# Editing a nanobody against a bacterial UPF0033 protein

Our target was a bacterial protein containing a UPF0033 domain, and the sequence shown may be just one domain of it.

Target: MSETNDQKNILPDAEIDLGEMGCGDLIIALMKALKLLKDGQVMKVRSLDSGAQADIPSWCRMRGHVFLAGPCGENNEYYYIKKGGCT

Starting nanobody: ELQLVESGGGLVQAGGSLTVSCAASGRTFSNNAMAWSRQAPGKERELVAGIFINGRTHYADTVKGRFTISRDNAKNTLYLQMNSLKPEDTAMYYCAAMSLNLIPPHGPYDYWGQGTQVTVSG

Numbering is sequential along each chain, with no antibody scheme. The site on the target included strand residues A14 to D17, M43, R46 and Y78, helix residues K32, A33 and L36, and loop residues P12, D13 and L37. The nanobody met it with CDR2 and CDR3. Every complex here was modeled, so structures and binding outcomes alike are predictions, not measurements.

## 1. L102Q+P104F+P105S+P108I

We began in the binder's CDR3. L102 sat against target I16, A33 and M43, P104 grazed target A14, P105 grazed target D13 and A14, and P108 rested on target L36.

Predicted binding was stronger, and this mutant became the best design so far. Q102 kept the same neighbors, F104 lay against target A14, L36 and L37, and S105 met target D13 and hydrogen-bonded to its backbone. I108 had no lasting contact. Covering a hydrophobic patch and extending the backbone pairing probably helped, though no edit was tested alone.

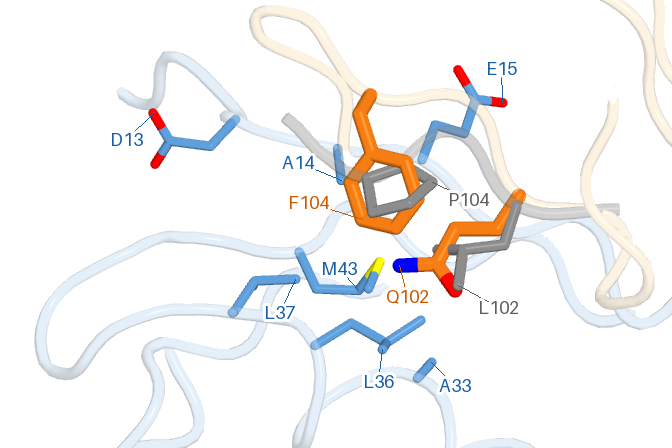
L102Q and P104F near target A14, A33, L36, L37 and M43, with old side chains gray, new ones orange and target residues blue. Here and below, any dashes link polar atoms that lie close in one sampled model; the description keeps to bonds found in a majority of the models.

## 2. I103G+S105R

Binder I103 paired backbone to backbone with target E15, as S105 did with target D13. The edits were predicted to destabilize the complex greatly, and no reliable pose emerged. Glycine may have loosened the paired segment, or arginine may have crowded its end.

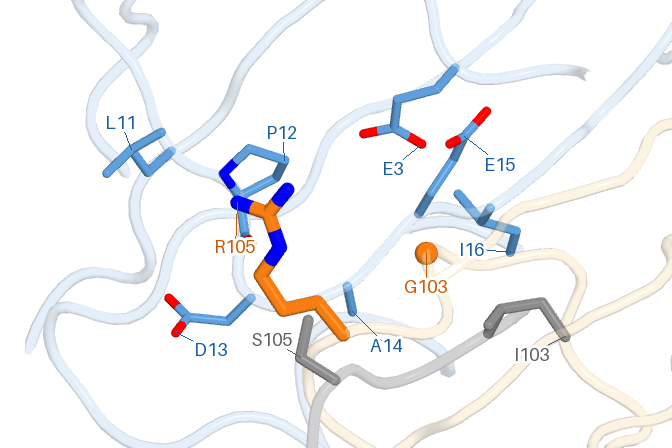
S105R and I103G laid onto the earlier pose, near target P12 to I16.

## 3. L100W

Binder L100 leaned on K32 of the target helix. With tryptophan there, the mutant was a poorer predicted binder. Its placement was uncertain, but the large ring plausibly fitted beside the helix less well than leucine.

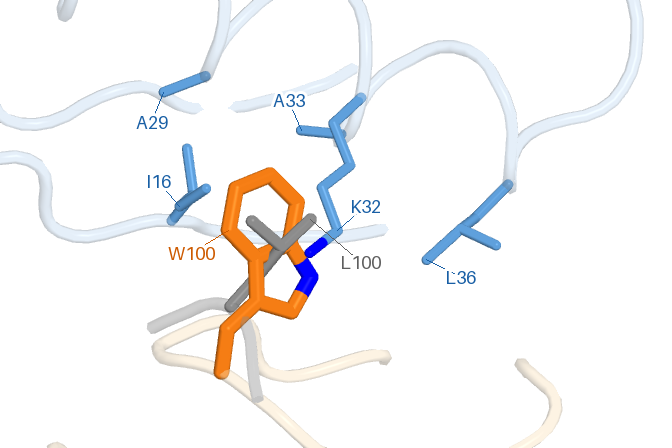
L100W beside target I16, A29, K32, A33 and L36.

## 4. H58Y

Over in CDR2, binder H58 had no persistent contact with the target. Predicted binding became much weaker with tyrosine, and the model settled on no clear arrangement. The contacts did not explain this loss.

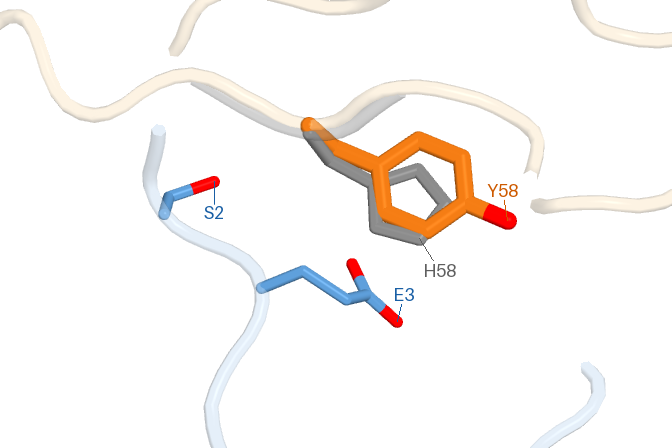
H58Y laid onto the earlier pose, with target S2 and E3.

## 5. F52Y+T57S+I103V+S105R

Binder F52 covered target E15, I16 and D17, while T57 had no regular partner. I103 and S105 paired with the backbone of target E15 and D13. This mutant was a far poorer predicted binder, with no trustworthy pose. It shared S105R with mutant 2, but any of its edits could have contributed.

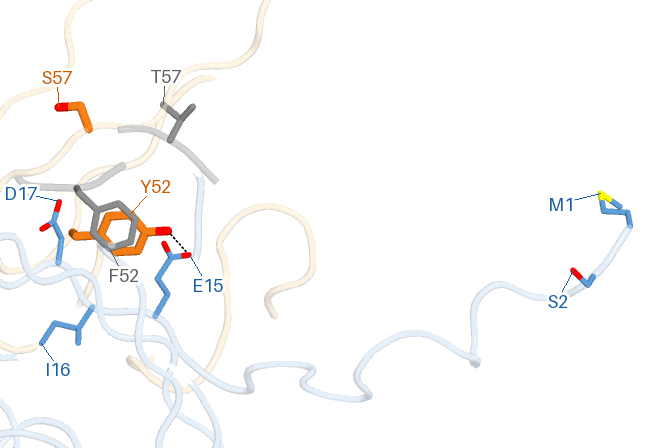
F52Y and T57S with target M1, S2 and E15 to D17.

## 6. T57Q+S105D

Binder T57 lacked a stable contact, whereas S105 lay against target D13 and bonded to its backbone. Predicted binding was essentially unchanged, so mutant 1 remained the best design so far.

Q57 found no partner either. D105 kept the backbone pairing but lost serine's other contacts, and binder L100 gained contact with target I16. Because the pairing used main-chain atoms, it could apparently survive even an acid placed near another acid.

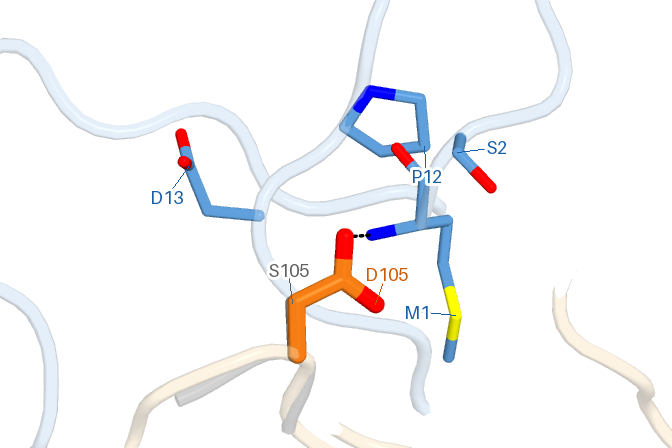
S105D with target M1, S2, P12 and D13.

## 7. F52Y+H58R+F104P+I108P

Here binder F52 lay over target E15 to D17, and F104 over target A14, L36 and L37. H58 and I108 made no lasting contact. The combination was predicted to destabilize the complex severely, leaving its geometry unresolved. Losing the F104 ring was a plausible cost, though the CDR2 edits were also suspects.

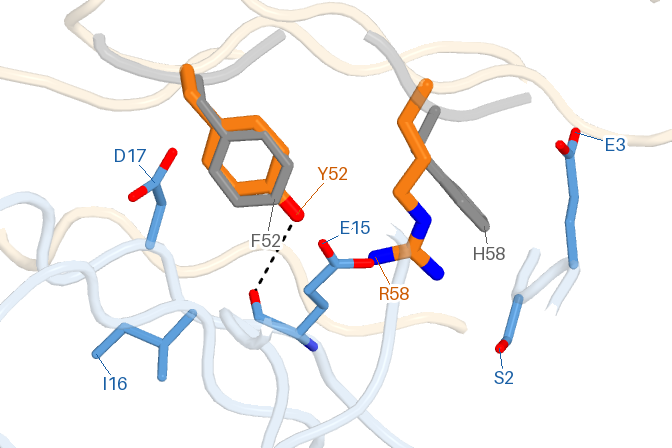
F52Y and H58R with target S2, E3 and E15 to D17.

## 8. F52N+N54H+N101H+F104R

Binder F52, N54 and N101 converged on target D17, the asparagines through hydrogen bonds, while F104 covered the hydrophobic patch. Predicted binding was far weaker, and the new contacts could not be trusted. Trading both aromatic rings for polar side chains probably sacrificed nonpolar burial.

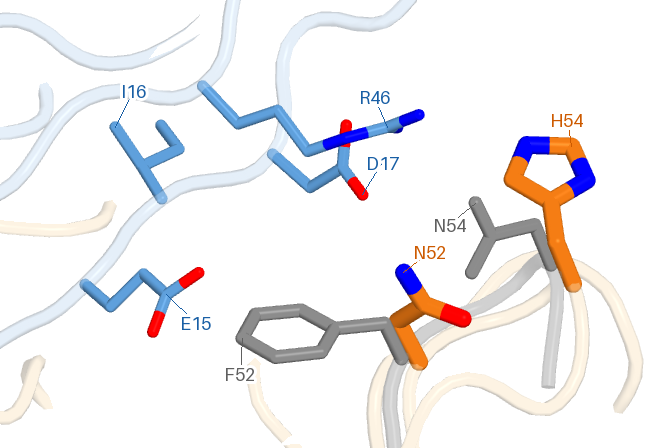
F52N and N54H laid onto the earlier pose, near target E15 to D17 and R46.

## 9. N54K+H58S+N101Y+Q102K

Binder N54 and N101 hydrogen-bonded to target D17, H58 had no consistent partner, and Q102 sat among target I16, A33 and M43. The result was a much poorer predicted binder that could not be placed reliably. One possible reason was the cost of burying lysine's charge in that nonpolar pocket.

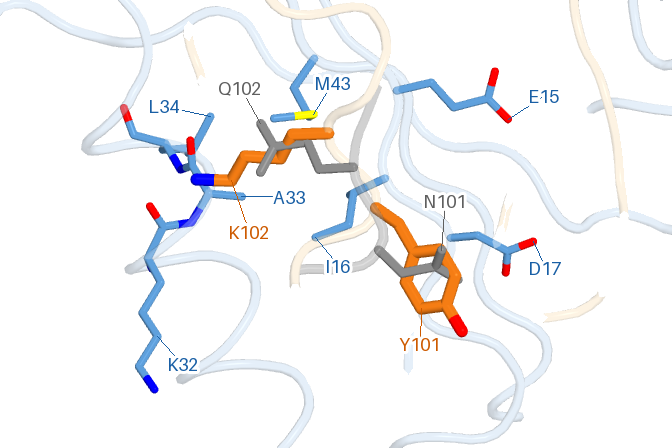
Q102K and N101Y laid onto the earlier pose, near target I16, D17, A33 and M43.

## 10. N101V+I108Y

Binder N101 nestled against target D17 and bonded to its backbone, while I108 had no firm contact. These edits made predicted binding much weaker, with no dependable pose. Valine's side chain cannot hydrogen-bond, which may have mattered, although tyrosine's bulk could also have disturbed the loop.

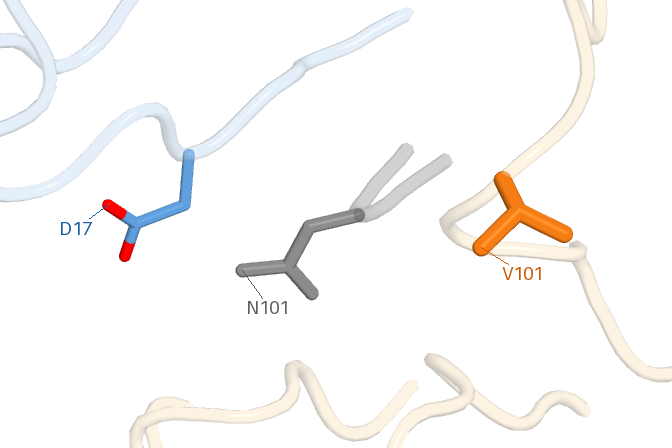
N101V laid onto the earlier pose, beside target D17.

## 11. F52L+R56K

Binder R56 formed salt bridges with target E15 and D17, hydrogen-bonded to target Y78, and lay against target R46 despite their like charges. F52 covered the same acidic stretch of strand.

The pair was predicted to destabilize the complex greatly, and the pose was uncertain. Lysine keeps the charge but lacks arginine's flat, branched head, so it may have bridged those partners poorly. Leucine may also have covered less of the strand.

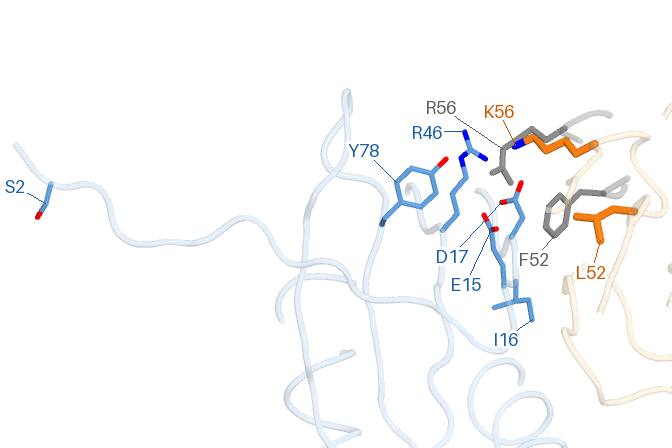
R56K and F52L with target E15 to D17, R46 and Y78.

## 12. F52Y+I103V

Binder F52 rested on target E15 to D17, and I103 paired with the backbone of that E15. Adding a hydroxyl and trimming a carbon gave a far poorer predicted binder, without a convincing pose. So part of mutant 5 was enough for a large loss. The hydroxyl may have fitted badly, or valine may have supported the loop less well.

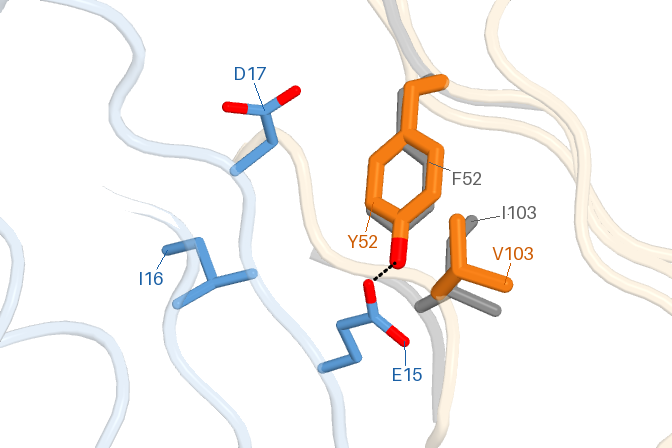
F52Y and I103V beside target E15, I16 and D17.

## 13. F52E+R56K+L100F+I103L

Binder F52, R56 and I103 all engaged the target strand around E15, and L100 touched target K32. Predicted binding was again far weaker, with no settled interface. Glutamate at 52 could have been repelled by target E15 and D17, among other possible costs.

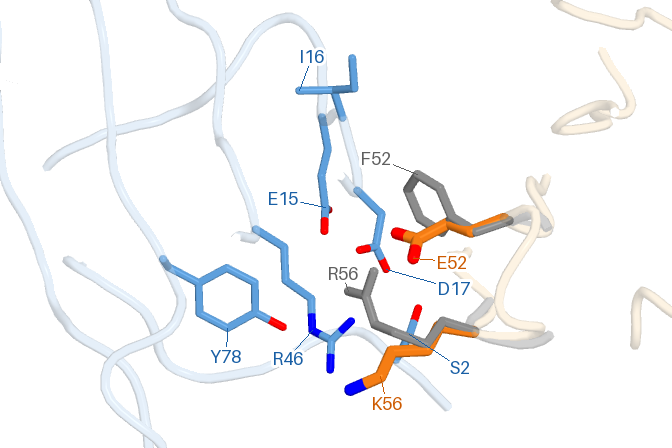
R56K and F52E laid onto the earlier pose, near target E15, D17, R46 and Y78.

## 14. T57S+M98L

Binder T57 had no sustained contact, and M98 only brushed target L36. This mutant proved a much poorer predicted binder, its position left in doubt. Such sparse contacts offered no explanation, though an effect on loop shape was conceivable.

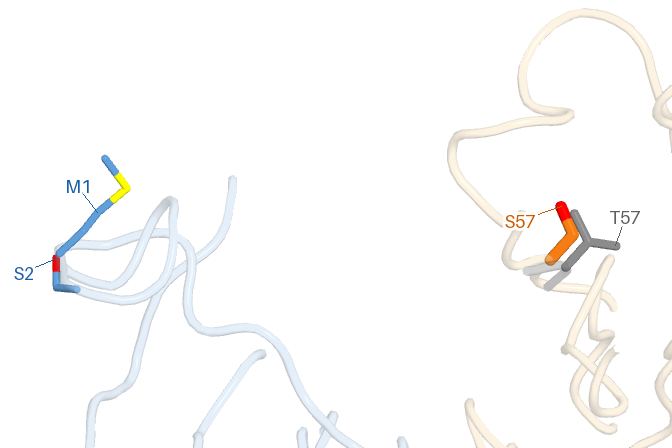
T57S with target M1 and S2.

## 15. R56K+L100F+S105T+I108V

Binder R56 bridged target E15 and D17, L100 met target K32, S105 bonded to target D13, and I108 had no regular partner. The edits were predicted to destabilize the complex sharply, and no credible pose appeared. Every mutant carrying R56K fared badly, which suggested a need for arginine without isolating it.

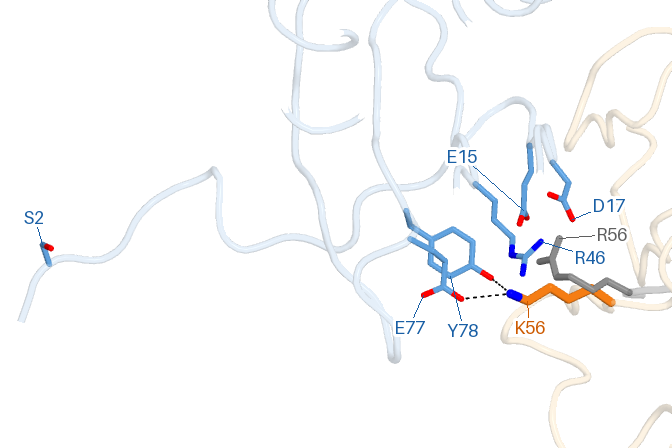
R56K with target E15, D17, R46, E77 and Y78.

## 16. Q102L

Binder Q102 sat among target I16, A33 and M43, and this edit restored the starting leucine. Predicted binding was much stronger, and the mutant replaced mutant 1 as the best design so far.

Leucine touched the same residues, so the likely difference was chemical. A buried amide gives up water and needs new hydrogen-bond partners, which nonpolar side chains cannot supply. Leucine avoids that cost. Looking back, mutant 1 had probably improved despite L102Q.

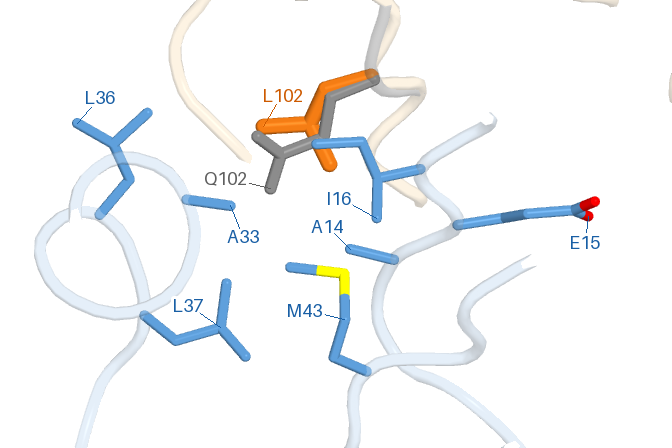
Q102L among target I16, A33, L36, L37 and M43.

## 17. S105I+I108P

In that design, binder S105 held only its backbone pairing with target D13, and I108 still lacked a partner. The edits were predicted to stabilize the complex, and both were carried forward.

I105 kept the pairing and also pressed against target D13, while the restored P108 grazed target L36. Added packing, a stiffer loop or both could have accounted for the gain.

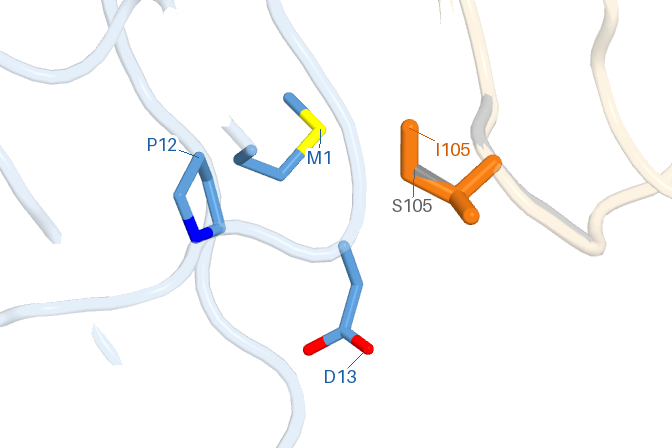
S105I with target M1, P12 and D13.

## 18. N54W+R56F+T57N+N101W

Binder N54 now only skimmed target D17 and R46, and T57 remained unengaged. R56 linked target E15, D17 and Y78, and N101 bonded to the backbone of target D17. Predicted binding was far weaker, with no reliable arrangement. The bulky aromatics probably disrupted this polar network and may have crowded it.

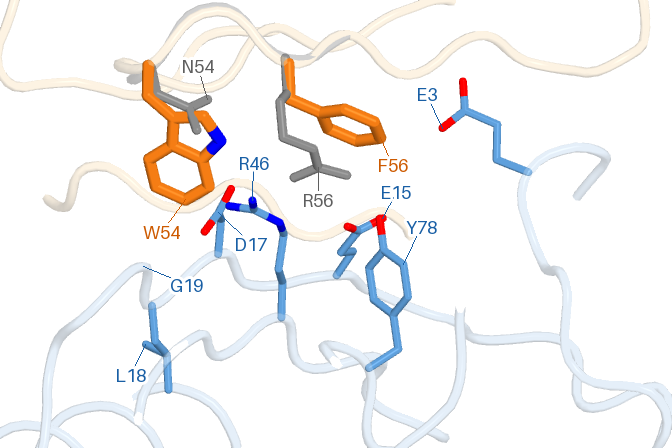
R56F and N54W laid onto the earlier pose, near target E15, D17, R46 and Y78.

## What the predictions favored

The best design overall was mutant 17, which differed from the start by P104F+P105I. It was a far better predicted binder than the starting nanobody, and its interface was modeled with confidence.

Final design: ELQLVESGGGLVQAGGSLTVSCAASGRTFSNNAMAWSRQAPGKERELVAGIFINGRTHYADTVKGRFTISRDNAKNTLYLQMNSLKPEDTAMYYCAAMSLNLIFIHGPYDYWGQGTQVTVSG

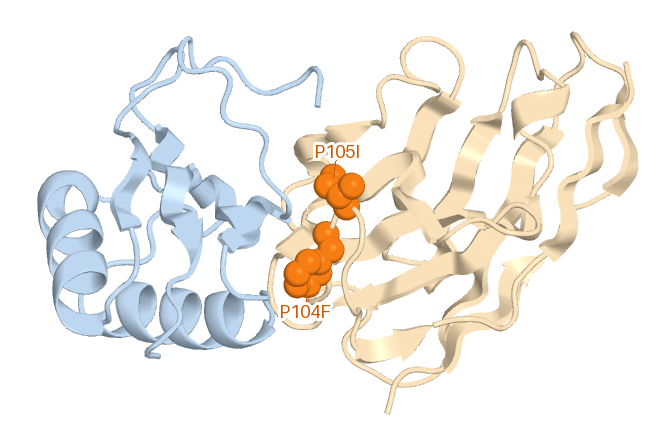
The whole final complex, with the target pale blue, the binder pale orange and side chains that differ from the start as orange spheres.

So what did this target want? The predictions favored a CDR3 running alongside its strand, with binder N101, I103 and I105 pairing with the backbone of target D17, E15 and D13. Beside that pairing they favored hydrophobic side chains, most clearly leucine at binder position 102, against target I16, A33 and M43. Leucine at 100 suited target K32 and A33, and phenylalanine at 104 covered target A14, L36 and L37. Position 105 appeared more tolerant, keeping its pairing as serine, aspartate or isoleucine.

In CDR2, the favored designs kept F52 over the target strand and R56 bridging target E15 and D17 while reaching target Y78. Evidence for those residues, as for binder N101, I103 and F104, came only from combined edits.

The predictions argued against a polar side chain at binder position 102, tryptophan at 100 and tyrosine at 58. They also urged caution with seemingly conservative swaps at 52, 56 and 103, and with edits to loop residues that hardly met the target at all.